# Designing a minibinder for a Methylobacterium isochorismatase hydrolase

The target is an isochorismatase hydrolase from Methylobacterium, with the sequence: MNRPINPALYRRPRSVPVLVLVDMQQEYEIAGRPLALSGIEPALRNCRRALAHARASGIQVAYVRWVGAPLFQAGSRYARWIEGFEPHGCDMIFDRDRPSCYASPAFADAMERGSPPLVMAGFAAESSCLATAVDGFHRGQDVTFLSDASASHDLEDIGAEEIHRSVSAVMRVFGDVTDTQSWIATSSPFKPMPAAPSSRHDND

The starting binder has the sequence: MYTFIVTLKGDYSEREYIVRLPDITLDEAKKIAKVLAYFFFLNNVFNHPDESVDVIVDLLDADGNLVGTAEYSRS

All structures and outcomes described here are computed predictions that have not been checked by experiment.

## Where the binder's helix meets the target

What happens if the starting binder, our baseline, changes isoleucine 32 to phenylalanine and tyrosine 72 to arginine? It becomes a far poorer predicted binder. In the baseline, Ile32 on the helix rests against the target's Ser166, and Tyr72 on the fourth strand hydrogen-bonds to the target's Glu156. The new design has no reliable placement on the target. A bulky ring at 32 may crowd the interface, but either change could be responsible.

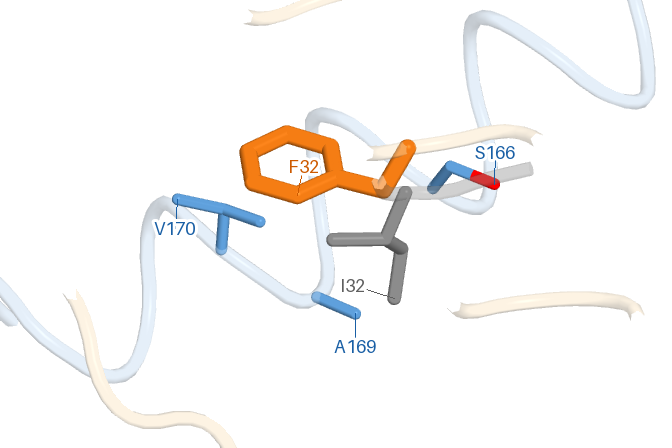
Isoleucine 32 to phenylalanine, with the old side chain gray, the new one orange, and the target's Ser166, Ala169 and Val170 blue. In every panel, a dashed line is a polar contact in that particular model; only those that persist from model to model count as bonds in the text.

How does the helix fare with lysine 31 to tyrosine and tyrosine 38 to arginine? Predicted affinity is much lower. Lys31 lies against the target's Ile158 and forms a salt bridge with its Glu162, while Tyr38 covers its Leu155. With both replaced, the binding geometry is uncertain. Giving up a charge pair and an aromatic contact together is a plausible cause.

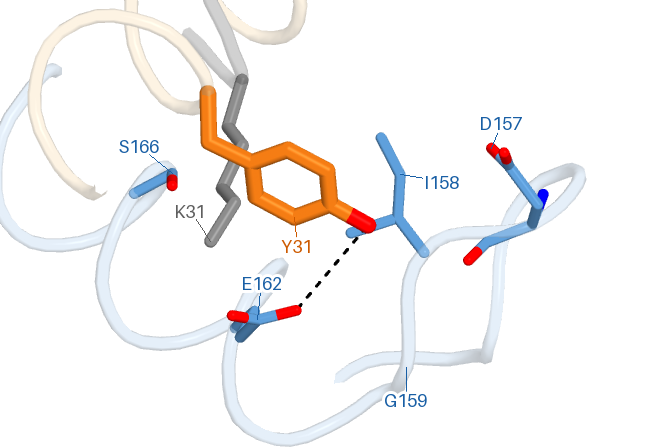
Lysine 31 to tyrosine, near the target's Asp157, Ile158 and Glu162.

What about lengthening a side chain on the helix, asparagine 43 to glutamine? The calculation disfavors it. Asn43 only grazes the target's Pro99 and Ala131. Gln43 settles against Ala131, but the binder's Val35 loses contact with the target's Ile163, suggesting that the extra reach disturbs the fit farther along the helix.

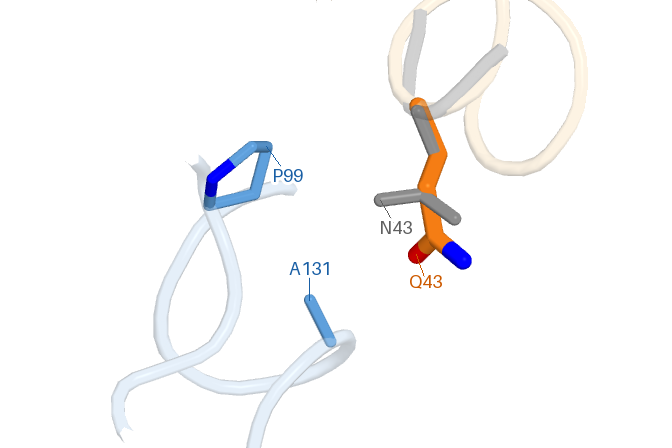
Asparagine 43 to glutamine, beside the target's Pro99 and Ala131.

What does phenylalanine 39 to leucine do, one helical turn away? It is predicted to be strongly deleterious. Phe39 spans a hydrophobic patch made of the target's Leu130, Ala131 and Val134. Leu39 keeps Leu130 but otherwise meets the target's Ser166 and Val167, and the binder shifts. Its second strand picks up the target's Ala169 and Phe174, while Leu21 leaves the target's Val173 and Lys31 loses its salt bridge.

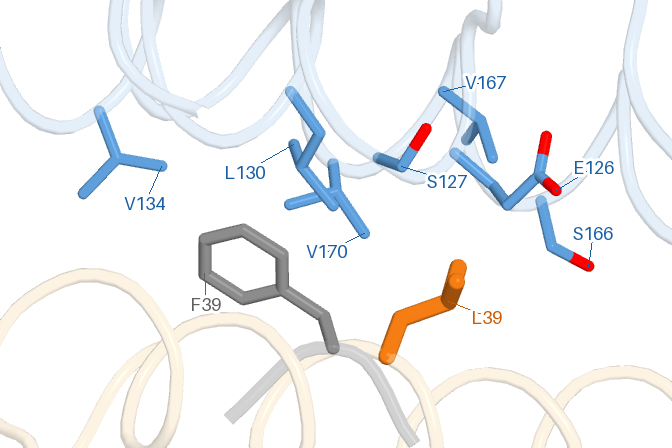
Phenylalanine 39 to leucine, among the target's Leu130, Val134, Ser166 and Val167.

How does isoleucine 32 to leucine compare with the baseline? This design is a far poorer predicted binder. Where Ile32 sits against the target's Ser166, Leu32 cannot be assigned contacts because the complex is too uncertain. The two side chains have the same size and differ in branching, so shape probably matters here.

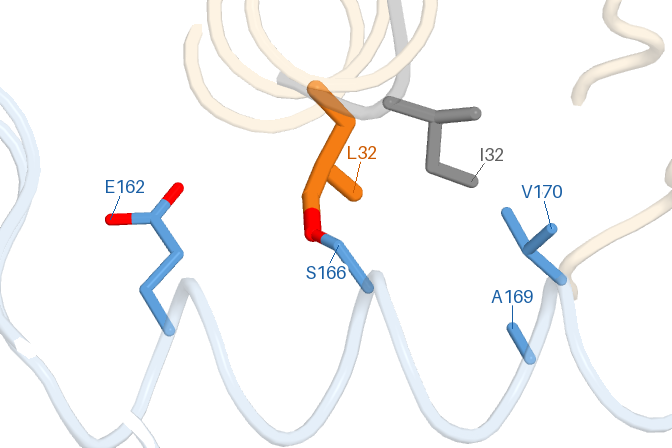
Isoleucine 32 to leucine, facing the target's Glu162, Ser166, Ala169 and Val170.

## The fourth strand and the helix beside the target's loops

What follows from serine 73 to lysine, on the binder's fourth strand? Predicted affinity is much lower. Neither side chain holds a contact with the target, yet hydrogen bonds disappear elsewhere, from Asn47 to the target's Arg98 and from Tyr72 to its Glu156. The effect appears to be indirect.

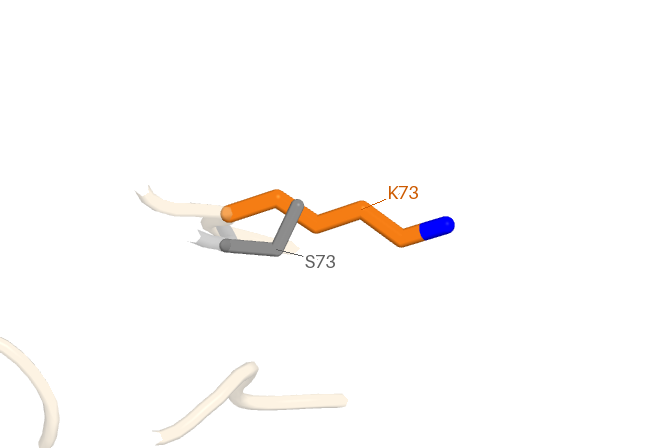
Serine 73 to lysine, with the old binder laid onto the new pose and no target residue close enough to draw.

And lysine 34 to phenylalanine, on the helix? The calculation strongly disfavors it. Lys34 forms salt bridges with Glu156 and Asp157 in an acidic loop of the target. The Phe34 design finds no dependable binding position, plausibly because an uncharged ring cannot pair with those carboxylates.

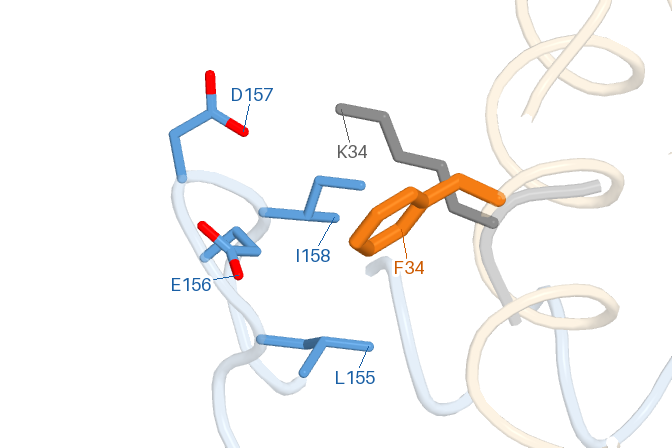
Lysine 34 to phenylalanine, by the target's Leu155, Glu156, Asp157 and Ile158.

Where does serine 73 to arginine leave the binder? Its predicted affinity is far below the baseline's. Like serine, Arg73 makes no lasting contact with the target. Asn47 again loses its hydrogen bond, and Val19 parts from the target's Val173. Both long, positive side chains fare badly here, though the contacts do not show why.

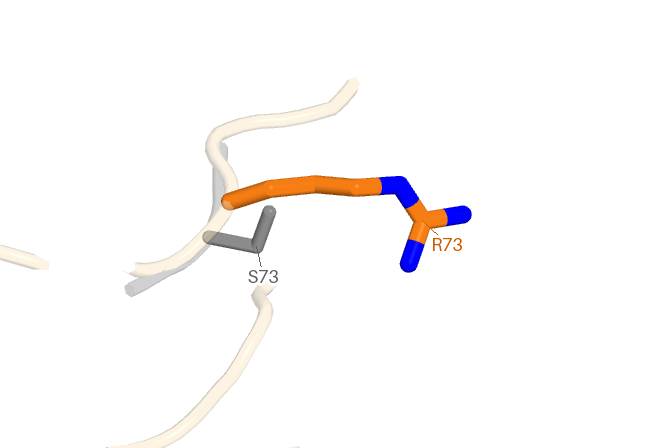
Serine 73 to arginine, with the old binder laid onto the new pose and no target residue within drawing range.

What if the helix takes isoleucine 32 to methionine together with phenylalanine 39 to histidine? The pair is predicted to be highly deleterious. A flexible chain replaces the branched one at the target's Ser166, and a more polar ring replaces the one on its hydrophobic patch. No trustworthy complex emerges, and the two effects cannot be separated.

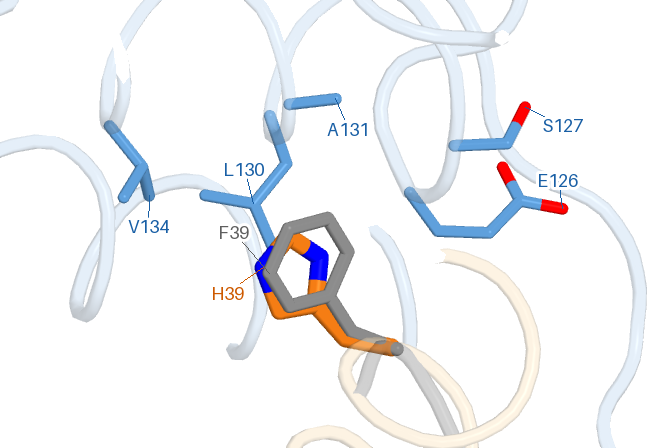
Phenylalanine 39 to histidine, laid onto the baseline's pose near the target's Leu130, Ala131 and Val134.

How does the binder respond to asparagine 43 to valine? Predicted affinity falls steeply. Asn43 lightly brushes the target's Pro99 and Ala131, and with Val43 the whole placement becomes doubtful. Valine branches next to the backbone and often suits helices poorly, which may matter more than those faint contacts.

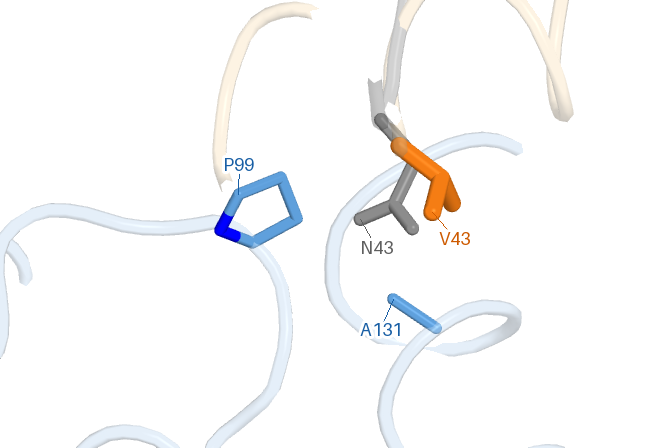
Asparagine 43 to valine, laid onto the baseline's pose beside the target's Pro99 and Ala131.

## The second strand and the middle of the helix

What does tyrosine 17 to glutamate do on the binder's second strand? It gives a better predicted binder, which becomes the baseline. Tyr17 has no steady partner on the target, whereas Glu17 hydrogen-bonds to the target's His138. A carboxylate is a good acceptor for a histidine ring's hydrogen, and this pairing likely explains the gain.

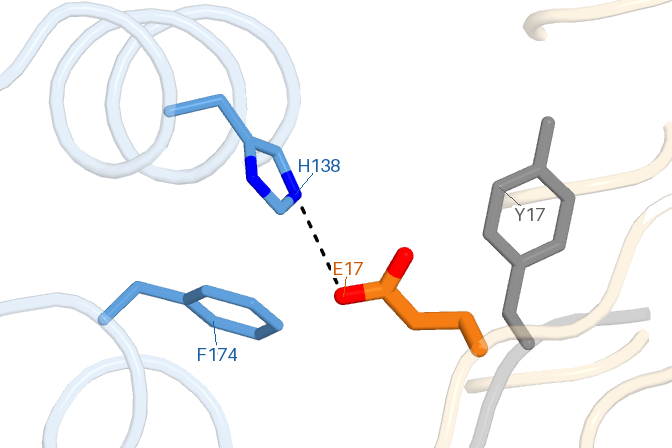
Tyrosine 17 to glutamate, next to the target's His138 and Phe174.

With Glu17 in place, what comes of valine 35 to methionine on the helix? The change is strongly disfavored by the calculation. Val35 touches the target's Ile163 and Ser166, and Met35 also reaches its Val167. Contacts along the second strand rearrange, and Phe39 loses the target's Val134. The longer side chain may gain its contact at the expense of its neighbors' fit.

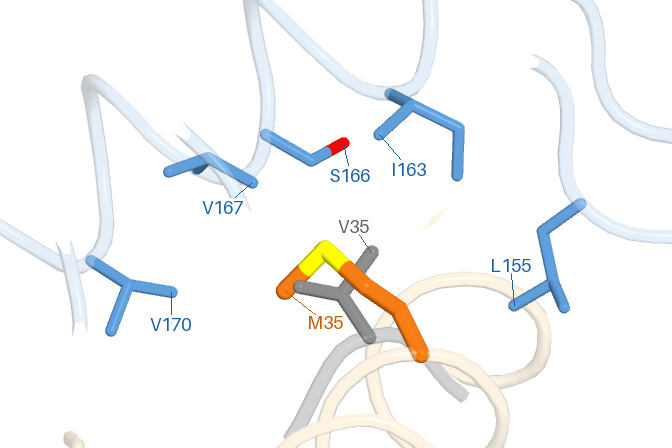
Valine 35 to methionine, against the target's Ile163, Ser166 and Val167.

How does phenylalanine 39 to leucine fare in this baseline? Predicted affinity is again much lower. Leu39 meets the target's Glu126 and Leu130 but leaves its Ala131 and Val134. Lys34 also loses its salt bridge to the target's Glu156, and Val35 its contact with the target's Ile163. In both backgrounds, leucine seems to unsettle other parts of the helix.

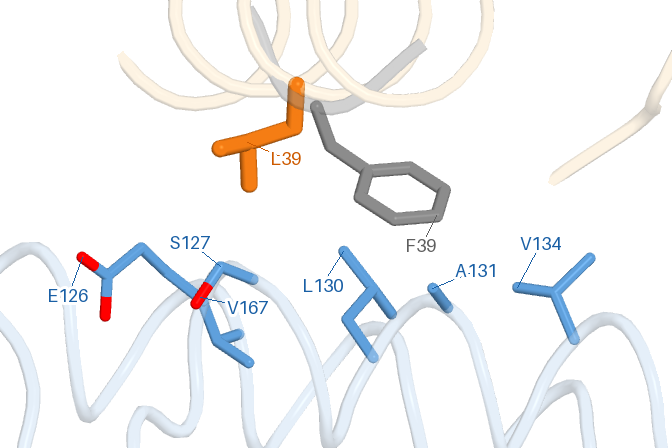
Phenylalanine 39 to leucine, with the target's Glu126, Leu130, Ala131 and Val134.

What about leucine 21 to isoleucine, on the second strand? This is predicted to be beneficial, and Ile21 joins Glu17 in the baseline. Leu21 lies against the target's Ala169 and Val173, while Ile21 lies against its Val170 and Val173. Isoleucine's branching generally suits strands, and it may fit these valines more snugly.

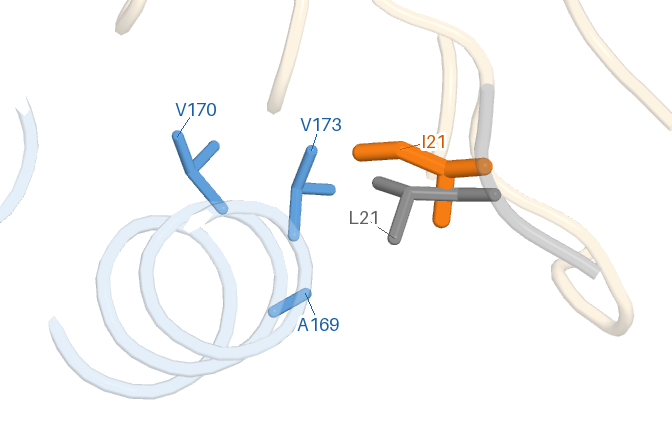
Leucine 21 to isoleucine, facing the target's Ala169, Val170 and Val173.

What is the effect of phenylalanine 39 to asparagine? The result is a far poorer predicted binder. Asn39 hydrogen-bonds to the backbone of the target's Glu126 and keeps its Leu130, and Phe46 gains contact with the target's Arg98. These additions apparently do not offset losing the ring's contacts with the target's Ala131 and Val134.

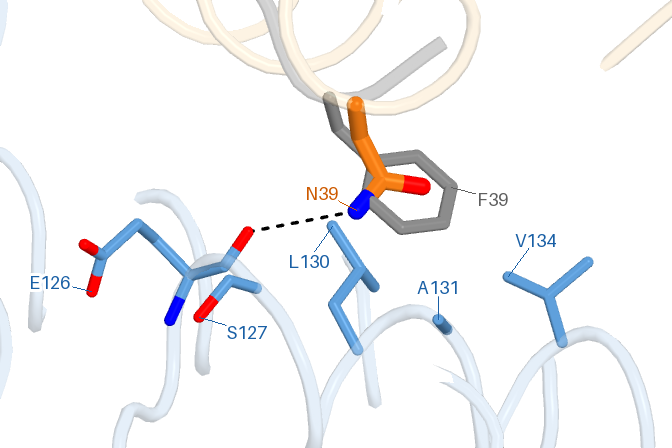
Phenylalanine 39 to asparagine, near the target's Glu126, Leu130, Ala131 and Val134.

How do valine 35 to serine and asparagine 47 to tyrosine work together on the helix? They lower predicted affinity sharply. In the baseline, Val35 leans on the target's Ile163, and Asn47 just skims its Arg98 and Pro99. The new design cannot be placed with confidence. Lost hydrophobic contact at 35, added bulk at 47, or both could be the cause.

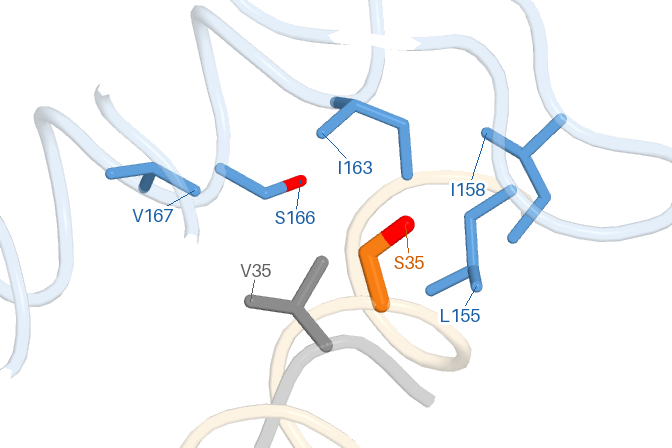
Valine 35 to serine, among the target's Leu155, Ile163, Ser166 and Val167.

What about arginine 15 to glutamate on the second strand, combined with phenylalanine 39 to serine? The calculation favors the pair, and both enter the baseline. Ser39 gives up the target's Ala131 and Val134, keeps its Leu130 and hydrogen-bonds to the backbone of its Glu126. Position 15 has no steady target contact before or after. Nearby, Glu17 recovers a hydrogen bond to the target's His138 that the previous baseline lacks, and both Glu17 and Val19 meet the target's Phe174. Lys34 loses its salt bridge to the target's Asp157.

Asn39 makes the same contacts as Ser39 with the opposite outcome, so the backbone bond alone cannot explain this result. Serine's smaller size, the reversed charge at 15, or their combination may be responsible.

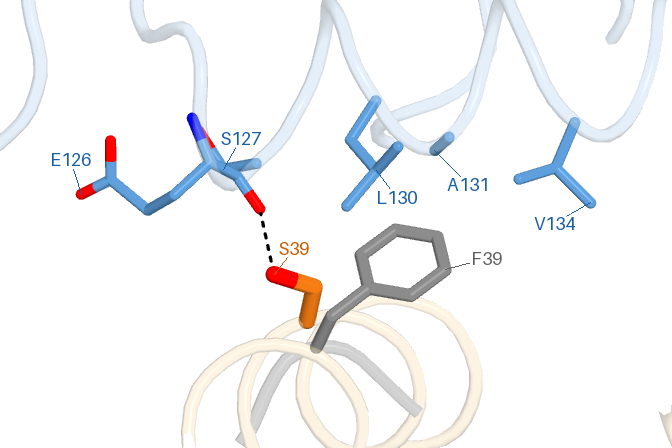
Phenylalanine 39 to serine, beside the target's Glu126, Ser127 and Leu130.

What happens with isoleucine 32 to threonine? It is predicted to be about neutral, and the baseline keeps Ile32. Thr32 hydrogen-bonds to the target's Ser166 where isoleucine simply rests against it. Ile21 trades the target's Val173 for its Ala169, and the binder's Asp27 comes near the target's like-charged Glu162. Threonine shares isoleucine's branch next to the backbone, which may explain why it is tolerated and leucine is not.

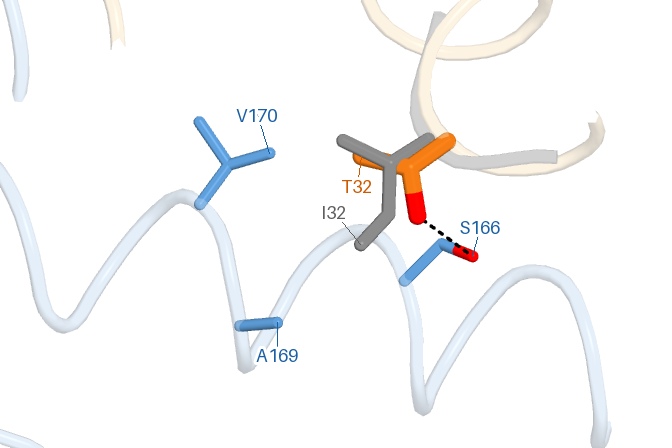
Isoleucine 32 to threonine, facing the target's Ser166, Ala169 and Val170.

## The interface as a whole

The best design carries arginine 15 to glutamate, tyrosine 17 to glutamate, leucine 21 to isoleucine and phenylalanine 39 to serine. It is a far better predicted binder than the start, with a confidently modelled interface.

Its sequence is: MYTFIVTLKGDYSEEEEIVRIPDITLDEAKKIAKVLAYSFFLNNVFNHPDESVDVIVDLLDADGNLVGTAEYSRS

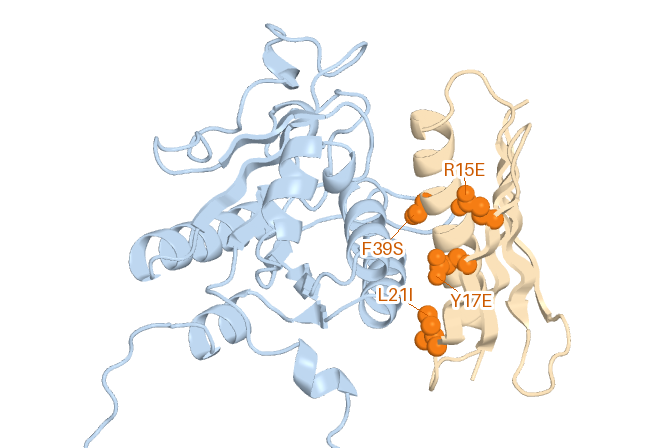
The whole final complex, with the target pale blue, the binder pale orange and the side chains that differ from the start as orange spheres.

On the binder's helix, the predictions favor compact, branched side chains at 32 and 35, which together with Leu36 cover the target's Ile163, Ser166, Val167 and Val170. Lysines at 31 and 34 complement the target's Glu162 and Glu156, and Tyr72 also hydrogen-bonds to Glu156. Aromatic rings extend the contact, with Tyr38 on the target's Leu155, Phe40 on its Val134, and Phe46 on its Trp66 and Pro99. Asparagine is preferred at 43, and serine is favored at 39, though it is tested only alongside Glu15.

On the second strand, the predictions favor a hydrogen-bond acceptor at 17 for the target's His138, and branched hydrophobic residues at 19 and 21 around its Val173. They argue against leucine at 32, phenylalanine at 34, methionine at 35, leucine or asparagine at 39, glutamine or valine at 43, and long positive side chains at 73. Several of those changes make a new contact while costing others, so the predictions favor side chains that suit their own partner and also leave the rest of the helix well seated.